Reworking a Nanobody Against a Decarboxylase, Step by Step

The target is 2-oxo-4-hydroxy-4-carboxy-5-ureidoimidazoline decarboxylase from Gammaproteobacteria. The structures here are computed, not measured, and so is every judgement that a change raises, lowers or preserves binding. Residues are numbered sequentially along each chain.

Target sequence: MTLNELNALTPSQAYQYFEQACAAKNWVSQMVEARPYYSLARIETQAKLAWKACNNDDILEAFTAHPMIGDVDSLRAKFANTKAIASGEQSGTAQASEETLLALKKANEDYLKKHGFIFIICATGLSADTMLNALLARLPNSTDEEITIAAGEQLKITLLRLNKALTEEEKSE

Starting nanobody, the first baseline: QVQLQESGGGLVQAGGSLRLSCAASGSISSDAYMGWYRQAPGKQREFVAISAIGSNVYAGSVKGRFTISRDNAKNTVYLQMNSLEPEDTAVYYCNVIQISGKYWGQGTQVTVSA

Structure prediction before any mutation:
């Protein structure tokens, strides 16, 4: 989508566009209201400002849009492409072990039970083993601390999604 | 609270074996994560192995050489270390992670001579 196209969307259409990057309604409304945008850098600056203005309820709302991967088949699919790309071959050693996927399933369930929201991490390129270690390091934290850490991870995810949505426009023009 | 006591460290020649033990006492959940980390001089502490109910997970550098096992009746976790290499030289720490907290042992030195 070009910047001109984004700026020309109806408010409802712009809302749906930004909602794909972050599901917090207050954040999405602020992004729609801050149109027009004349650069990717301005969109990213506004995204950070709008996120800083969000309270804990807004932050928790953003977390609900992430799927909790609660079974081994879904976790296996999530990590299959990362390992295959890295190896470039038939990758019995490139795939996450069944043991790692089972441990990750249990750890996600324990995290949800303790904190009341799913584990959030900006995980571009992370192996299943690395993700398990990160989850286990954070599992015993206080829930207040986890909301702060997860909010930082959510912002990273939001900025990556926004960059991907507009990067083709910049390359074309 | 949880208290951890490690044993079994020492000096061994390359290719040798050691078995580490960690006895946990206090309020231990049956579904706690029990495992081992290590720290070489001047390096950050790194993951070695962890036992969760239904699965054991290993760092890539130790797969096939190290085996973690757990005796829930004794609240004890073991690390069988075979085919030891000089690069395995580190302080090995027992770790317990559960919903209520994270606990570390004092560490046991493992030294592998060439």

Step 1 combines Y33K, in CDR1, with V57S, in CDR2. By the model's reckoning, the double variant is a far weaker binder than the baseline, which is kept. In the baseline, the side chain of Tyr33 hydrogen-bonds to Lys106, Asp110 and the backbone of Ala107 on the target, and lies against Lys106, Ala107, Leu136 and Leu139. Val57 rests on Glu99, Thr100 and Leu132. With both changed, the prediction settles on no reliable placement. Lys33 would bring a positive charge up to the target's Lys106, a likely source of repulsion, but the two substitutions are not separated.

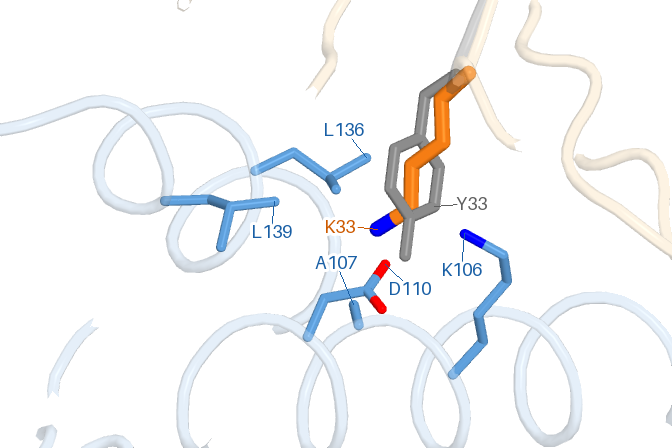
Y33K laid onto the earlier design's pose, with the old side chain in gray, the new one in orange and target residues Lys106, Ala107, Asp110, Leu136 and Leu139 in blue. Here and below, any dashes link polar atoms that lie close in one sampled model; the text goes by what most predictions agree on, which may be fewer bonds.

Step 2 makes three substitutions: D31G and Y33D in CDR1, and Y58W in CDR2. The interface with the target after this trio is plausibly much less stable, so the baseline stands. Asp31 gives a backbone hydrogen bond to Lys106 while its negative charge sits near the target's Asp110; Tyr58 only grazes Asp129. Again no trustworthy pose emerges. Asp33 would lack the aromatic ring that Tyr33 lays on Leu136 and Leu139, which may contribute, though the blame cannot be divided among the three.

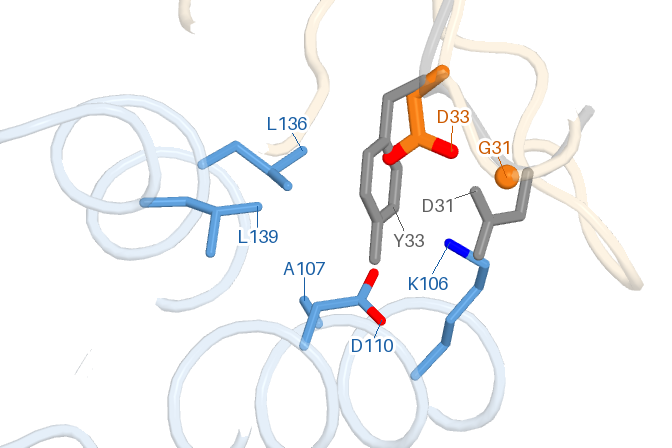
Y33D and D31G laid onto the earlier design's pose, with target residues Lys106, Ala107, Asp110, Leu136 and Leu139.

Step 3 is a single substitution in CDR3, I99V. Should it be adopted, the target is expected to be held more tightly, and the variant becomes the new baseline. Ile99 makes a backbone hydrogen bond to Lys114 and lies against that residue. Val99 keeps both contacts and also reaches Leu139, while Ile53 in CDR2 now rests on Lys106. The slightly smaller side chain may let the loop settle closer.

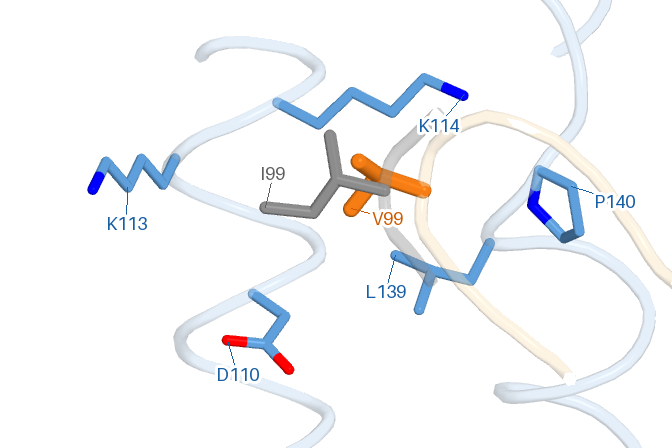
I99V, with target residues Asp110, Lys113, Lys114, Leu139 and Pro140.

Step 4 joins S55A, in CDR2, to I97L and S100F, both in CDR3. The comment to attach to this trio is that it seems to hurt predicted binding badly; the baseline is unchanged. The side chain of Ser55 hydrogen-bonds to the backbone of Glu99 and Ala103, Ile97 lies on Leu136 and Pro140, and Ser100 has no steady partner. The variant's pose cannot be relied on. Ala55 has no hydroxyl with which to hydrogen-bond, a plausible part of the cost, but the other two changes may matter as much.

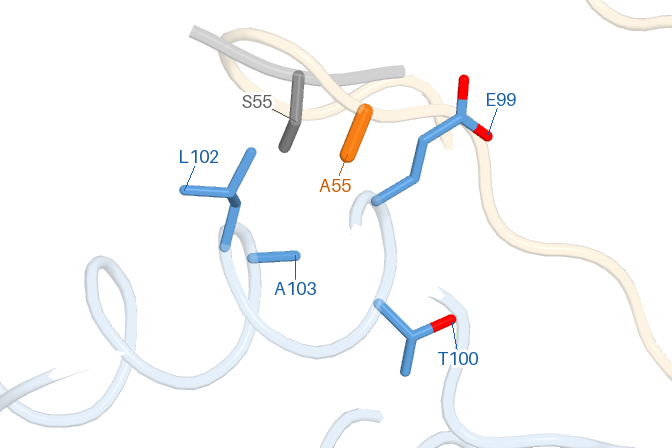
S55A, with target residues Glu99, Thr100, Leu102 and Ala103.

Step 5 brings together A52G and N56E in CDR2 and K102R in CDR3. By the model's reckoning, this variant is a far weaker binder than the baseline, which carries on. Ala52 touches Ala103 of the target, Asn56 lies at the edge of Glu99, and Lys102 rests on Pro140. The model no longer finds a dependable arrangement. Glu56 would set a negative charge near the target's Glu99, which may repel it; the individual effects remain unknown.

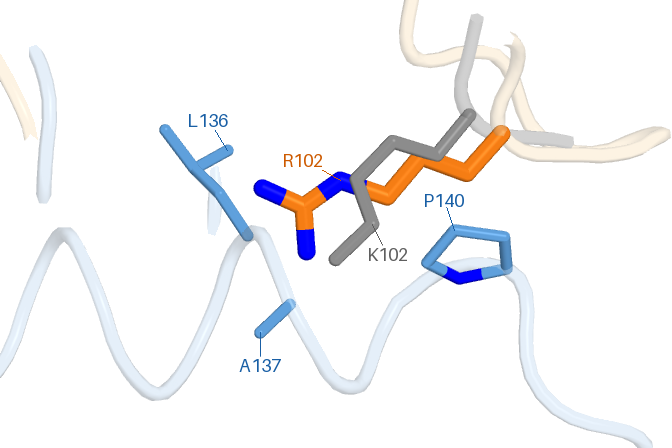
K102R, with target residues Leu136, Ala137 and Pro140.

Step 6 changes three CDR2 residues at once: I50F, I53T and S55A. The interface with the target after these substitutions is plausibly less stable, and the baseline is retained. Ile50 had only brushed Leu136, whereas Phe50 spreads over Ala103, Leu132 and Leu136. Thr53 still rests on Lys106. Ala55 stays against Glu99 but loses the side-chain hydrogen bonds to the backbone of Glu99 and Ala103. Perhaps the added greasy contact does not repay that loss, though the step does not isolate it.

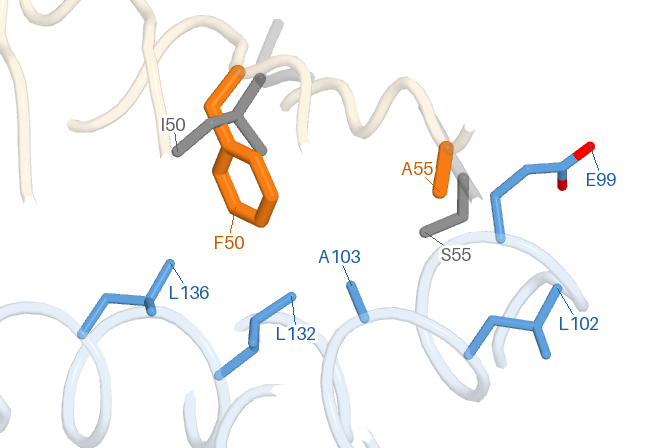
S55A and I50F, with target residues Glu99, Leu102, Ala103, Leu132 and Leu136.

Step 7 tests I97W alone, in CDR3. Should it be adopted, the target is expected to be held much more weakly, so the baseline does not move. Ile97 lies on Leu136 and Pro140, and with Trp97 that placement is no longer predicted with any confidence. Tryptophan is far larger than isoleucine, and this arrangement probably has no room for it.

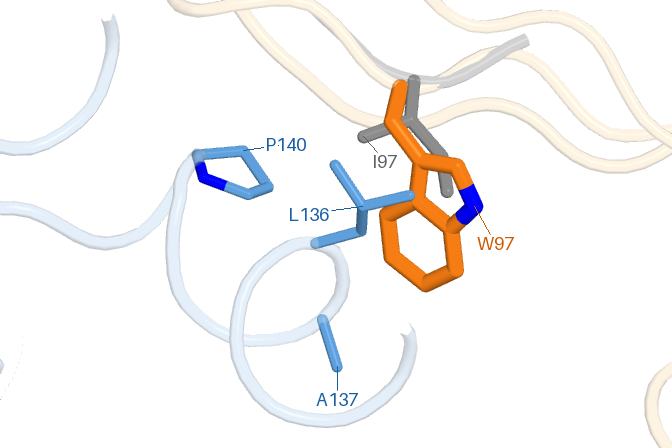
I97W, with target residues Leu136, Ala137 and Pro140.

Step 8 pairs I53L, in CDR2, with S100V, in CDR3. The comment to attach to this pair is that it seems to hurt predicted binding; the baseline stays. Leu53 rests on Lys106 just as Ile53 does, and Val100 gains a glancing touch on Lys114 where Ser100 had no steady contact. Nothing is visibly lost, so the contacts do not explain the decline.

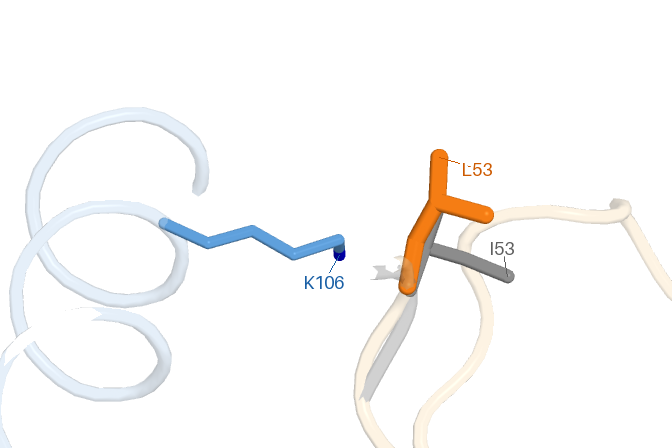
I53L, with target residue Lys106.

Step 9 combines I50T, in CDR2, with V99I and G101L, in CDR3; V99I undoes the substitution of step 3. By the model's reckoning, the result is a far weaker binder than the baseline, which is kept. Ile50 brushes Leu136, Val99 holds Lys114 and touches Leu139, and Gly101 skirts Pro140. With all three altered, the predicted pose is not credible. Thr50 is more polar than isoleucine and may suit the neighbourhood of Leu136 poorly, but any of the three could be responsible.

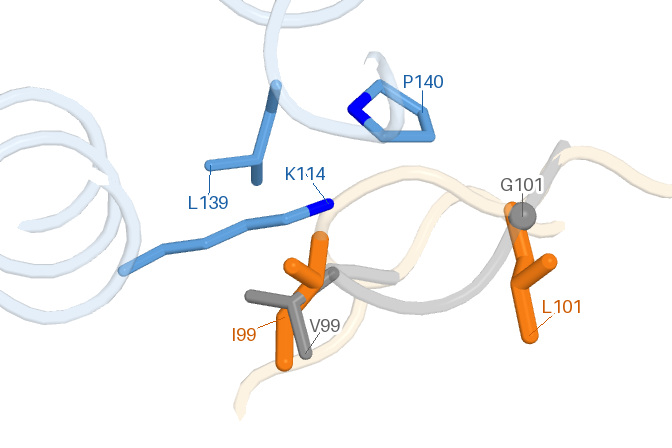
V99I and G101L laid onto the earlier design's pose, with target residues Lys114, Leu139 and Pro140.

Step 10 is Y33F, which removes only the hydroxyl of the CDR1 tyrosine. The interface with the target after Y33F is plausibly much less stable, and the baseline holds. Phe33 keeps the ring but cannot make the side-chain hydrogen bonds to Lys106, Asp110 and the backbone of Ala107, and the model loses its firm placement. Because nothing else changes, the hydroxyl itself appears to matter here.

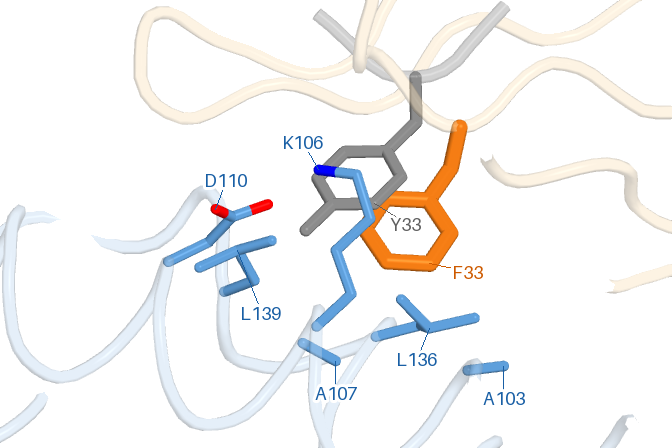
Y33F, with target residues Ala103, Lys106, Ala107, Asp110, Leu136 and Leu139.

Step 11 pairs D31S, in CDR1, with G54S, in CDR2. Should both be adopted, the target is expected to be held more weakly; the baseline remains. Ser31 preserves the backbone hydrogen bond to Lys106 and removes the negative charge near Asp110, which ought to help if anything. Ser54 gives up a faint touch on Leu102. That seems a small price, and the contacts do not account for the outcome.

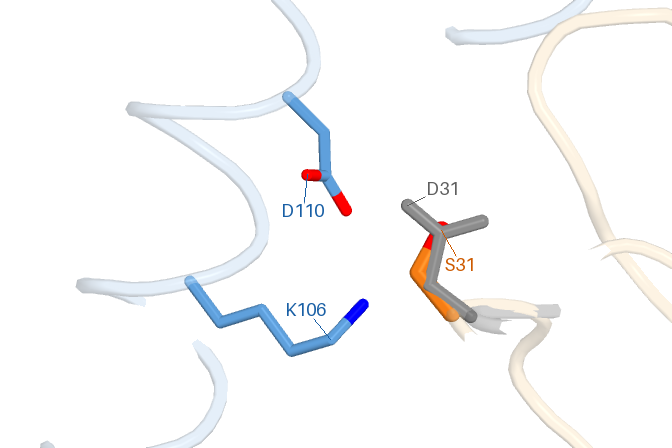
D31S, with target residues Lys106 and Asp110.

Step 12 joins I53T, in CDR2, to I97V, in CDR3. The comment to attach to this pair is that it seems to help predicted binding, and the variant becomes the baseline. Thr53 still rests on Lys106, and Val97 still lies on Leu136 and Pro140. The new feature is Ile50, which now sits firmly against Leu136. Trimming the two side chains may allow that closer approach, though their shares cannot be told apart.

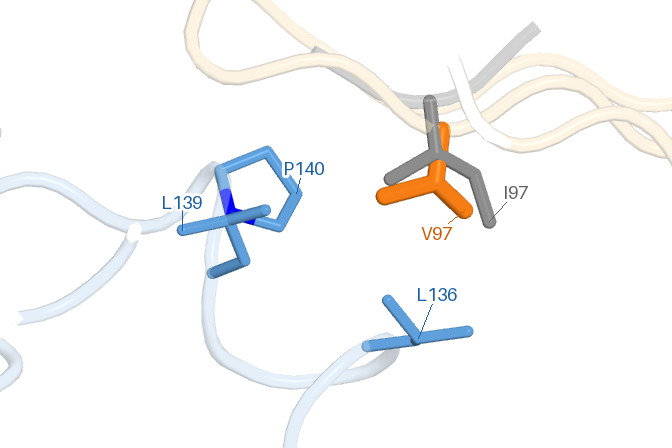
I97V, with target residues Leu136, Leu139 and Pro140.

Step 13 is K102W, near the end of CDR3. By the model's reckoning, the variant is a far weaker binder than the baseline, which is not replaced. The side chain of Lys102 hydrogen-bonds to the backbone of Ala137 and rests on Pro140. Trp102 covers more surface, touching Leu136, Ala137 and Pro140, but forfeits the hydrogen bond. Extra aromatic contact apparently does not compensate for the lost polar one.

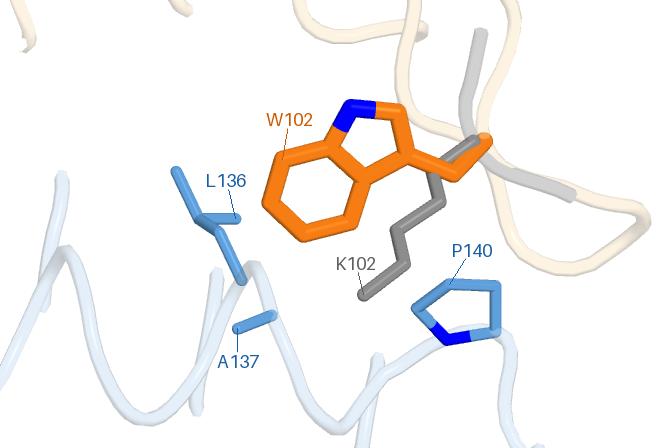
K102W, with target residues Leu136, Ala137 and Pro140.

Step 14 combines A52F, in CDR2, with N95L and V97W, in CDR3. The interface with the target after these substitutions is plausibly more stable, and the variant becomes the baseline. The whole binder shifts on the target. Phe52 covers Ala103, Lys106 and Leu136; Leu95, replacing a residue with no steady contact, meets Pro140; Trp97 lies against Asp110, Lys114 and Leu139, and its side chain hydrogen-bonds to the backbone of Leu139. Framework Tyr37 now hydrogen-bonds to the backbone of Leu136 and touches Pro140. In exchange, Asp31 loses its backbone hydrogen bond to Lys106, and Tyr33 leaves Lys106 but gains contact with Asp110. Tryptophan at 97 fared badly alone in step 7; the shifted pose probably gives it space, but which partner makes that possible is not shown.

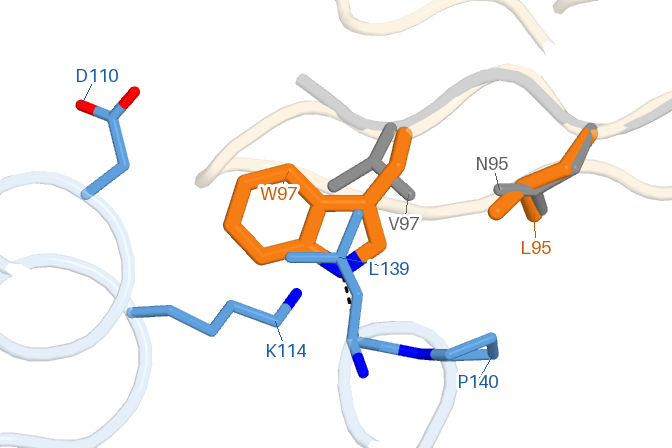
V97W and N95L, with the old binder laid onto the new pose and target residues Asp110, Lys114, Leu139 and Pro140.

Step 15 alters three CDR2 residues: F52H, S55R and Y58S. Should they be adopted, the target is expected to be held much more weakly, so the baseline is unchanged. In the shifted pose, Ser55 only skims Glu99 and Ala103, and Tyr58 skims Asn133, while Phe52 has the broad contact. No convincing pose survives. Histidine is more polar than phenylalanine and may cover Ala103 and Leu136 less well, though the three effects are entangled.

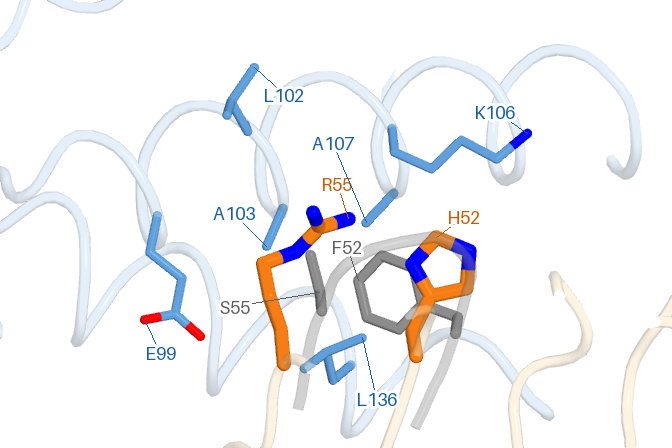
F52H and S55R, with target residues Glu99, Leu102, Ala103, Lys106, Ala107 and Leu136.

Step 16 makes I50M and Y58Q in CDR2 and V99Q in CDR3. The comment to attach to this trio is that it seems not to matter for predicted binding; the baseline is retained. Met50 stays on Leu136, and Gln58 still skims Asn133. The side chain of Gln99 adds hydrogen bonds to the backbone of Asp110 and Lys114, and the backbone of Gly60 gains one to Asn133. These additions bring no predicted advantage, perhaps because polar groups give up water to make them.

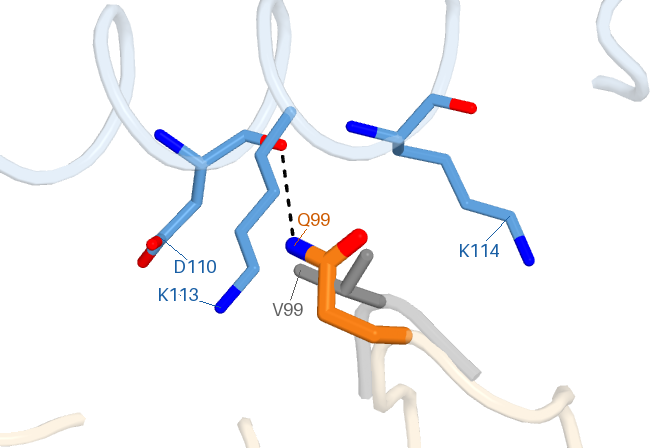
V99Q, with target residues Asp110, Lys113 and Lys114.

Step 17 is G101D, in CDR3. By the model's reckoning, the variant is about as good a binder as the baseline, which stays in place. Gly101 only grazes Lys114, and Asp101 finds no steady partner, despite its opposite charge. Elsewhere, the backbone of Tyr58 gains a hydrogen bond to Asn133 while Lys102 leaves Pro140, changes that may roughly cancel.

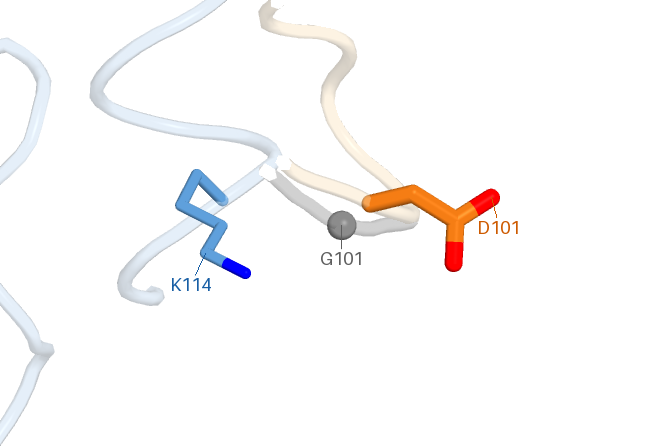
G101D, with target residue Lys114.

The best design overall is the one from step 14, predicted to bind far better than the starting nanobody. It carries A52F, I53T, N95L, I97W and I99V.

Final sequence: QVQLQESGGGLVQAGGSLRLSCAASGSISSDAYMGWYRQAPGKQREFVAISFTGSNVYAGSVKGRFTISRDNAKNTVYLQMNSLEPEDTAVYYCLVWQVSGKYWGQGTQVTVSA

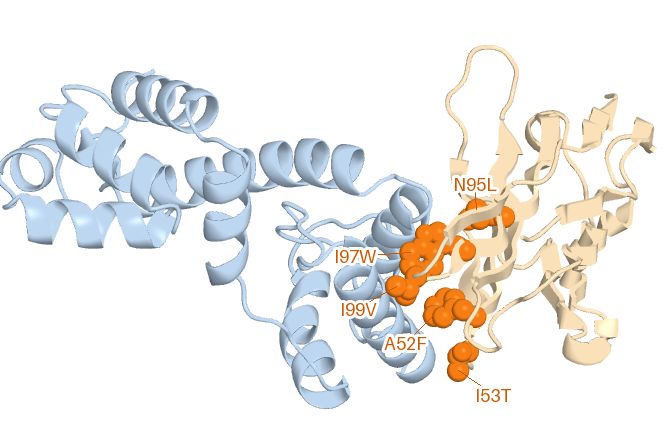
The whole final complex, with the target in pale blue, the binder in pale orange and the side chains that differ from the start as orange spheres.

The predictions favor a binder that covers the greasy patch formed by the target's Leu136, Leu139 and Pro140 while satisfying the polar groups around it. Position 33 is the clearest case: it wants tyrosine, with both ring and hydroxyl, and the loss of the hydroxyl alone is predicted to be very costly. Position 97 depends on its surroundings. A medium-sized greasy residue suits the original pose, while tryptophan looks favorable only alongside Phe52 and Leu95, in the shifted one. Those two partners are themselves greasy, facing Leu136 and Pro140 respectively, but their separate worth is untested.

Position 102 favors lysine, which can hydrogen-bond to the target's backbone; tryptophan there is to be avoided, and arginine was tried only in company. Position 99 favors valine over isoleucine in the original pose, and glutamine seems tolerable in the later one. Position 50 appears to want a greasy side chain against Leu136, and position 53 a modest one beside Lys106, though neither was tested alone. Serine at 55 is best left in place, since every combination replacing it is predicted to do worse. Finally, the predictions advise against judging a substitution by contact area alone, or forcing a bulky residue into a pose that has not shifted to receive it.